Client: What is the target?

Consultant: It is an HTH luxR-type domain-containing protein from Cytophagales, possibly just one domain of it. The binder is a nanobody, and numbering runs sequentially along each chain.

Client: These are the sequences. Where do they meet?

Target: MHTLNNLSPQEKKILQLISLGFKSKQIAEKLFISTHTVKNHKSNICIKLNFKTTAELNFYAFSNAALLQDLGGADTYLSG

Starting nanobody: QVQLQESGGGLVQAGGSLRLSCAASGNTFNIQAMGWYRQAPGKEREFVAGIVSSGNIFYADSVKGRFTISRDNAKNTVYLQMNSLKPEDTAVYYCAVGILPRGSSSLPRWYWGQGTQVTVSS

Predicted complex (target, then binder):
Amino acid sequence: MHTLNNLSPQEKKILQLISLGFKSKQIAEKLFISTHTVKNHKSNICIKLNFKTTAELNFYAFSNAALLQDLGGADTYLSG
Amino acid sequence: QVQLQESGGGLVQAGGSLRLSCAASGNTFNIQAMGWYRQAPGKEREFVAGIVSSGNIFYADSVKGRFTISRDNAKNTVYLQMNSLKPEDTAVYYCAVGILPRGSSSLPRWYWGQGTQVTVSS
């Protein structure tokens, strides 16, 4: 399993939302940020996790989603 | 709360087929994702297949072309058709569903079933 320690709290939250199948516009609406900012975060996540494509990011997020819900501590809402 | 019940596991010879089902009940209004994971003895739980509410489907490389995931939204049920089974597919198969609770701060919550055993003999 990749270590997720390098991800920022916002990057962790975005990864968790990707795991439910939300696209950049939906994530932007839920986080109250621009779609451009979400896409920049996705690019940074890809760099940090060594993914070449957003398809790899999406697959990683979904394949690990049920195991990732504890990111960010005890509240279980992945507020990380 | 969401309750998950897997069924359809069993013993099958290599080359055979099984169809797994997972019915979700309880507070199921906002299921965004459903999927299957498996865990063989001595190994970590691994992703098998998933489907999200937008209709996108994901498979692990090891099962592509052999397994098919599908969903019946009216029944809140996800299926896994497993063809061309191999001894390496032997595992406990777990259903999982992802839900986004209501609220501006809400984050994903995943629920797991109890698992169903699939054993593939050579």
């Amino acid at each position: 399993m990749h270590t997720l320690n390098n991800l920022s709290p916002q990057e962790k939250k975005i990864l968790q939302l990707i795991s439910l199948g939300f696209k950049s516009k939906q994530i932007a609406e839920k986080l109250f940020i621009s779609t451009h900012t979400v896409k920049n975060h996705k690019s940074n996540i890809c760099i940090k996790l060594n993914f070449k494509t957003t398809a790899e990011l999406n697959f990683y997020a979904f394949s690990n989603a049920a195991l990732l819900q504890d990111l960010g501590g005890a509240d279980t809402y992945l507020s990380g | 709360q969401v309750q998950l019940q897997e069924s359809g596991g069993g013993l099958v010879q290599a080359g055979g087929s099984l169809r797994l089902s997972c019915a979700a009940s309880g507070n199921t209004f906002n299921i965004q994702a459903m999927g299957w994971y498996r865990q063989a003895p001595g190994k970590e739980r691994e992703f098998v297949a998933g489907i999200v509410s937008s209709g996108n489907i994901f498979y692990a490389d090891s099962v592509k072309g052999r397994f098919t995931i599908s969903r019946d939204n009216a029944k809140n049920t996800v299926y896994l058709q497993m063809n061309s089974l191999k001894p390496e597919d032997t595992a406990v198969y777990y259903c999982a569903v992802g839900i986004l609770p209501r609220g501006s701060s809400s984050l994903p919550r995943w629920y797991w079933g109890q698992g169903t055993q699939v054993t593939v003999s050579s």

Consultant: The site is mostly helical, taking in the target's K13, Q16, L17, L20, F59, F62 and Q69, plus loop residues G21 and F22. The nanobody reaches it with its CDR loops and part of its framework. Every structure and outcome here is a model's prediction, with no laboratory measurement behind it.

Client: In the first round, does the P108I variant lose affinity?

Consultant: Yes, a large loss is predicted. P108, in CDR3, rests against the target's Q16 and L20, and with isoleucine the model cannot place the binder reliably. Isoleucine may fit this spot poorly, though the contacts do not say why.

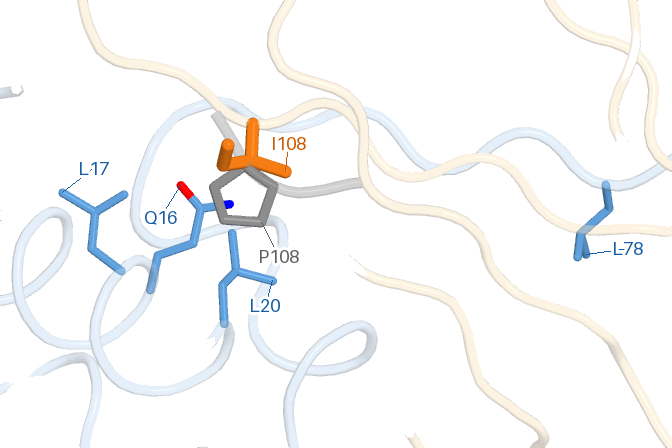
P108I beside target Q16, L17, L20 and L78, with the old side chain gray, the new one orange and target residues blue. In every panel, a dashed line is a polar contact in that particular model; the text counts only contacts that most of the models share.

Client: How do V52P, G98A and L100G together affect recognition?

Consultant: Predicted recognition suffers. In the parent sequence, our best so far, V52 of CDR2 contacts target G21 and F62. In CDR3, G98 grazes target L20, while L100 lies against L17, L20, F22 and K30. The variant has no dependable pose. Losing the leucine's hydrophobic surface is a plausible cause, but the other replacements may contribute.

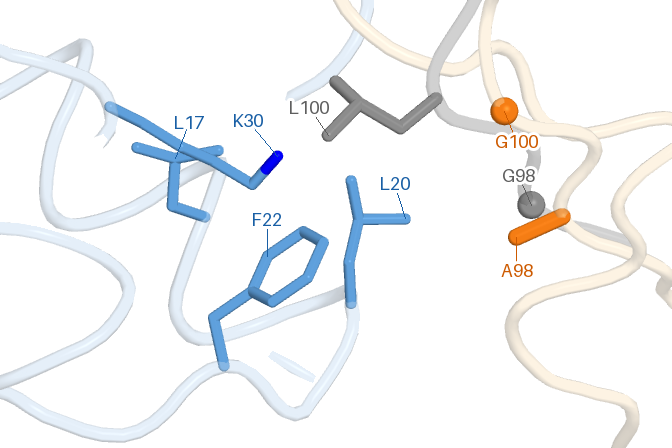
L100G and G98A with target L17, L20, F22 and K30.

Client: Do G50S and R109M impair binding?

Consultant: Yes, modelled binding is badly impaired. G50 in CDR2 only brushes target F62, and R109 in CDR3 only brushes target Q69, yet the variant finds no clear placement. Such light contacts do not explain the drop.

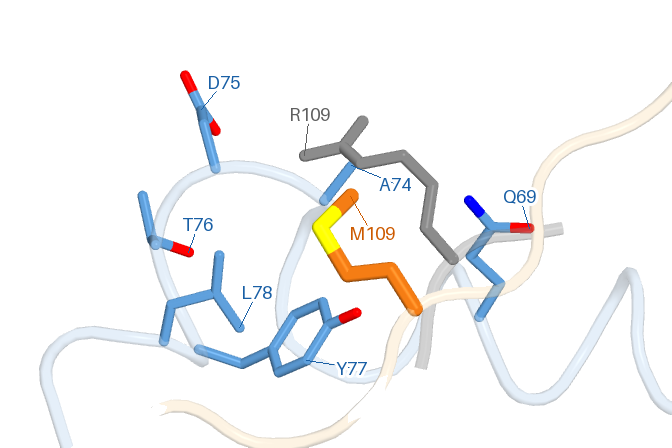
R109M with target Q69 and residues A74 through L78.

Client: Would G98D with L107I make a stronger or a weaker candidate?

Consultant: Neither; it is predicted to be about equivalent, so the parent sequence stays. The binder docks differently, though. D98 meets target A55 instead of grazing L20, and I107 in CDR3 keeps no stable contact, where leucine touched target K13. This says little about what suits the original pose.

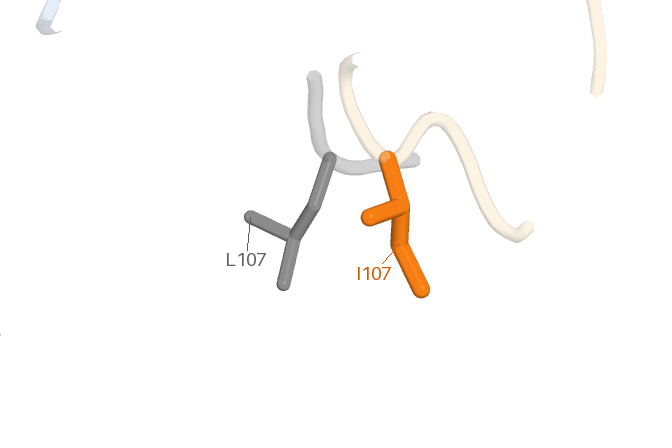
L107I, with no target residue near enough to be drawn.

Client: Compare A33K with the parent sequence: which binds more tightly?

Consultant: The parent sequence, by prediction. A33 in CDR1 nestles against target L20 and F62, and with lysine the pose becomes uncertain. A long, charged side chain probably suits that close hydrophobic spot poorly.

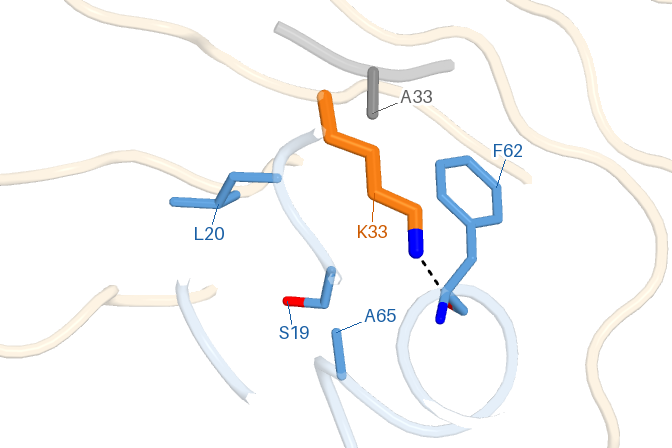
A33K with target S19, L20, F62 and A65.

Client: Does the variant with G50D and S54D lose affinity?

Consultant: Yes, computed affinity falls sharply. G50 skims target F62, S54 in CDR2 has no lasting contact, and the variant cannot be placed with confidence. Burying a carboxylate beside an aromatic ring could be costly, although G50D is not tested alone.

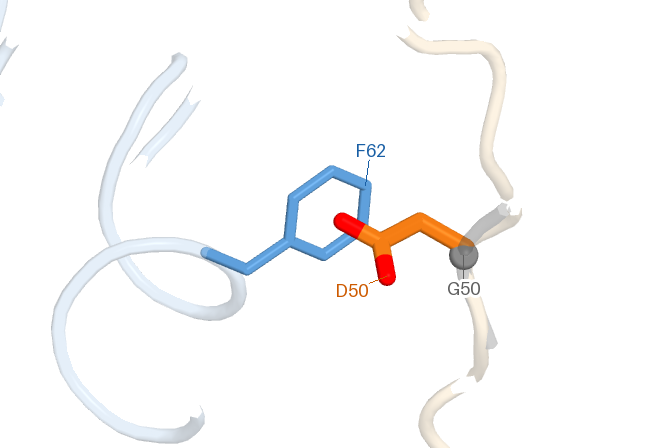
G50D with target F62.

Client: Could you help me understand the effect of I99E, S104P and L107F on recognition?

Consultant: Recognition is expected to suffer greatly. Within CDR3, I99 grazes target L20, S104 makes no regular contact, and L107 leans on target K13. No reliable pose remains. Added charge, a stiffer backbone or extra bulk could each disturb the loop.

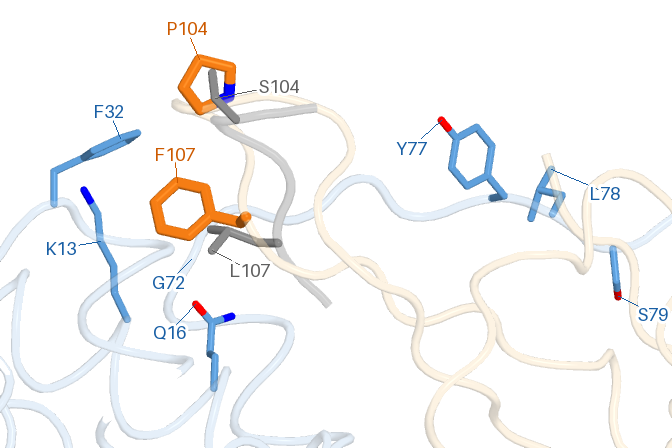
L107F and S104P with target residues including K13, Q16 and F32.

Client: Do M34F and S105Y impair binding?

Consultant: No, they improve predicted binding, and both enter the parent sequence. Position 34 in CDR1 just brushes target F62 with either side chain. S105 in CDR3 had no consistent partner, whereas tyrosine reaches the target's F32. That aromatic contact may outweigh A33 and L100 slipping off target L20, but neither replacement is tested separately.

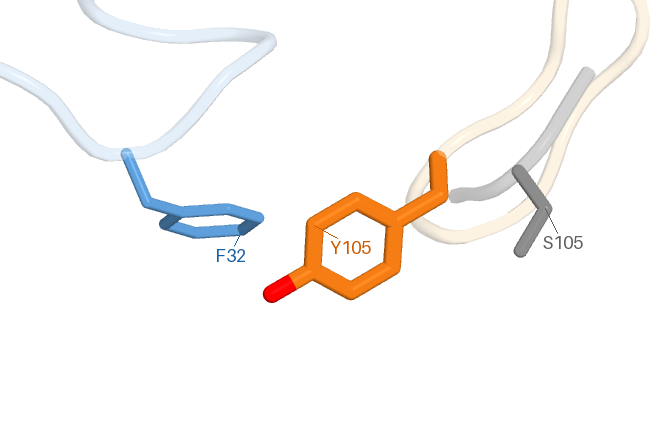
S105Y with target F32.

Client: Would F58Y be a stronger or a weaker candidate?

Consultant: Stronger, the prediction suggests, so it is carried forward. The binder's F58, in CDR2, lies against target N58, F59 and F62. Tyrosine keeps F59 and F62 but leaves N58. It preserves the ring and adds a hydroxyl, though no new hydrogen bond appears here to explain the gain.

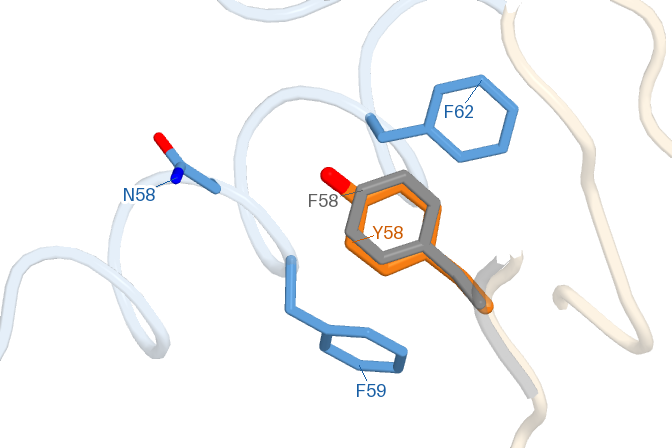
The binder's F58Y with target N58, F59 and F62.

Client: Which binds more tightly, the variant with V52N and W110T or the parent sequence?

Consultant: The parent sequence is predicted to, by a wide margin. V52 contacts target L20, G21 and F62. W110 in CDR3 spans target L20, F62, A65, A66 and Q69, and its backbone hydrogen-bonds to Q69. The variant docks differently, with N52 touching only F62 and T110 only F59. Smaller or more polar side chains probably cannot replace that broad hydrophobic cover.

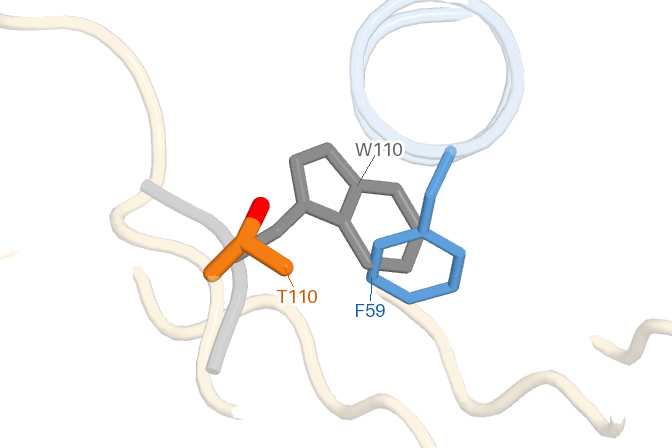
W110T with target F59.

Client: Does the variant with G50L, L100I and P108V lose affinity?

Consultant: No, it gains a great deal of predicted affinity and becomes the parent sequence. L50 now sits against target F62, which glycine only skimmed. I100 trades target L17 for L20 while keeping F22 and K30. V108 retains target Q16 and L20 and adds Q69.

The pose shifts too. The binder's A33 moves from target F62 to L20, and V52 gains F22. Framework Y37 leaves target A66 and L67 and hydrogen-bonds to the F62 backbone. The aliphatic side chains seem to fit the surface better together, but none earns individual credit. Position 108 evidently can do without proline in this setting.

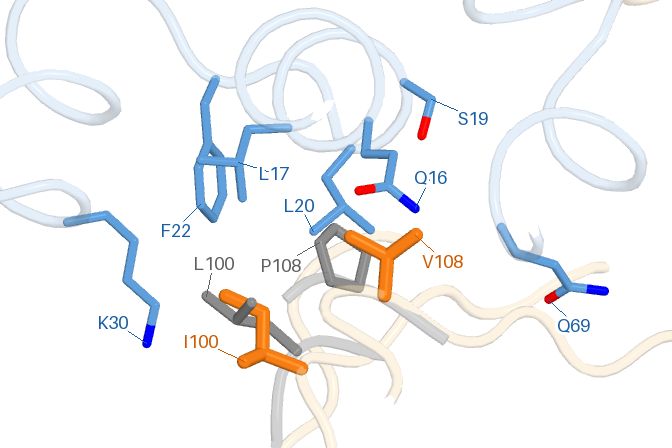
P108V and L100I with target residues including Q16, L20, F22, K30 and Q69.

Client: What does L50F do to recognition?

Consultant: Modelled recognition suffers severely. Phenylalanine keeps leucine's contact with target F62 and adds S19, but the binder shifts. V52 loses target F22, and CDR2 gives up hydrogen bonds from S54 to target Q26 and from N56 to the target's G21 backbone. The ring is probably too bulky to let that loop sit close.

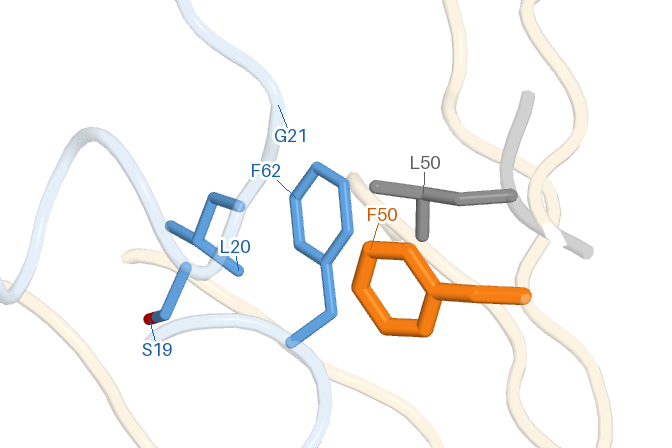
L50F with target S19, L20, G21 and F62.

Client: Do A33L and Y58R impair binding?

Consultant: Yes, heavily, according to the prediction. A33 touches target L20, while Y58 by now rests on target G21 and F62 and hydrogen-bonds to the G21 backbone. The variant has no settled pose. Leucine may crowd position 33, or arginine may be a poor substitute for the ring.

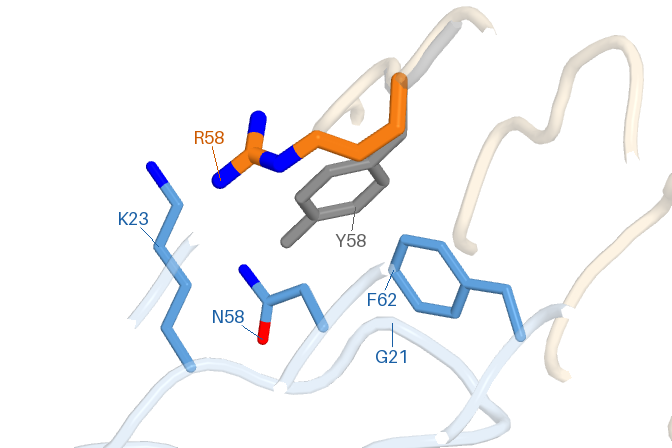
Y58R with target G21, K23, N58 and F62.

Client: Would Y58Q with L107M be a stronger or a weaker candidate?

Consultant: Much weaker, as modelled. Q58 keeps target F62 but loses tyrosine's packing and hydrogen bond at G21. M107 meets target D75, leaving the K13, Q16 and L17 surface that leucine covered. The pose shifts, and V52, S54 and N56 lose the same contacts as with L50F. Either replacement could be unseating CDR2.

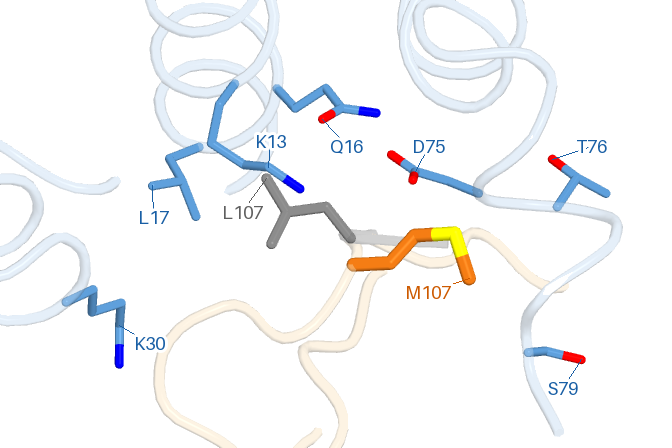
L107M with target residues including K13, Q16, L17 and D75.

Client: Compare Q32W, I100Y and L107F together with the parent sequence: which binds more tightly?

Consultant: The parent sequence has a large predicted lead. The binder's Q32, in CDR1, contacts target L20 and F22. I100 shares those and adds K30, and L107 covers target K13, Q16 and L17. With aromatics at these positions no trustworthy pose emerges, perhaps because they overfill an already close fit.

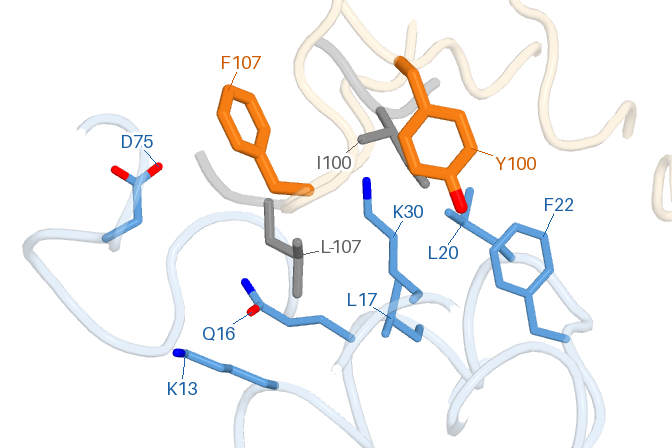
L107F and I100Y with target residues including K13, Q16, L17, L20, F22 and K30.

Client: Does the variant with A33S, G98R and G103I lose affinity?

Consultant: Yes, expected affinity drops steeply. A33 touched target L20, G98 grazed it, and G103 in CDR3 had no steady partner. The binder adopts another pose, in which none of the new residues holds a contact. Polarity or bulk near L20 may be responsible, as may the loss of flexible glycines.

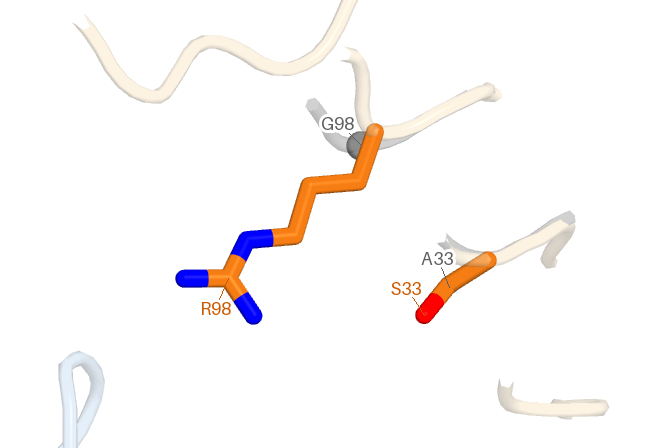
G98R and A33S, with no target residue near enough to be drawn.

Client: How would Q32Y, I99V and I100W affect recognition?

Consultant: Predicted recognition is far poorer. Q32 and I100 both lie against target L20 and F22, with I99 skimming L20, and the variant cannot be docked convincingly. Large rings at 32 and 100 again accompany a loss, which suggests crowding without isolating it.

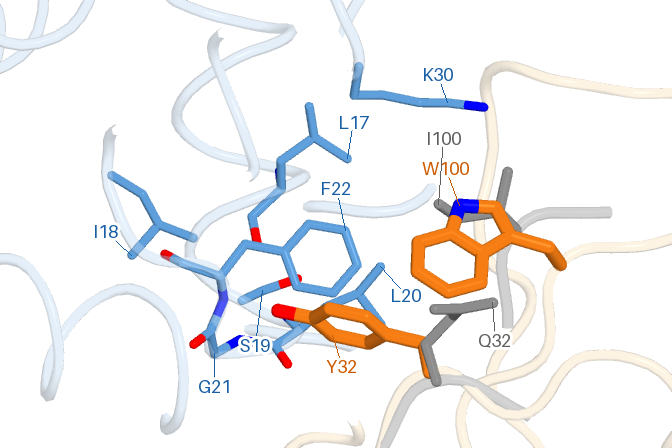
I100W and Q32Y with target L17 through F22, and K30.

Client: Which design is best overall?

Consultant: The one carrying M34F, G50L, F58Y, L100I, S105Y and P108V. Its predicted binding is far better than at the start, and its interface is modelled with confidence.

Final nanobody: QVQLQESGGGLVQAGGSLRLSCAASGNTFNIQAFGWYRQAPGKEREFVALIVSSGNIYYADSVKGRFTISRDNAKNTVYLQMNSLKPEDTAVYYCAVGIIPRGSYSLVRWYWGQGTQVTVSS

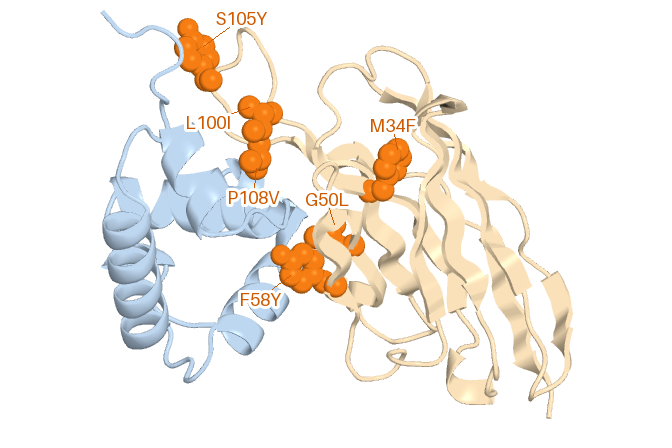
The final complex, with the target pale blue, the binder pale orange and side chains that differ from the start as orange spheres.

Client: So what does this target want from a binder?

Consultant: The predictions favor close hydrophobic cover of target L20, F22 and F62. On the binder, that means a small alanine at 33 beside Q32, aliphatic side chains at 50, 52, 100, 107 and 108, and aromatics at 47, 58 and 110. Tyrosine at 58 and leucine over phenylalanine at 50 have direct support, whereas most other preferences come from combined replacements or contacts alone.

Polar contacts surround that patch. The binder's N56 and Y58 hydrogen-bond to the target's G21 backbone, S54 and N56 to Q26, Y37 to the F62 backbone, and W110's backbone to Q69. Binder R109 forms a salt bridge with target D70.

The predictions argue against lysine at 33, phenylalanine at 50 and, at least in the starting sequence, isoleucine at 108. More tentatively, they disfavor large rings at 32, 100 and 107, polar side chains at 50, and giving up the aromatics at 58 and 110.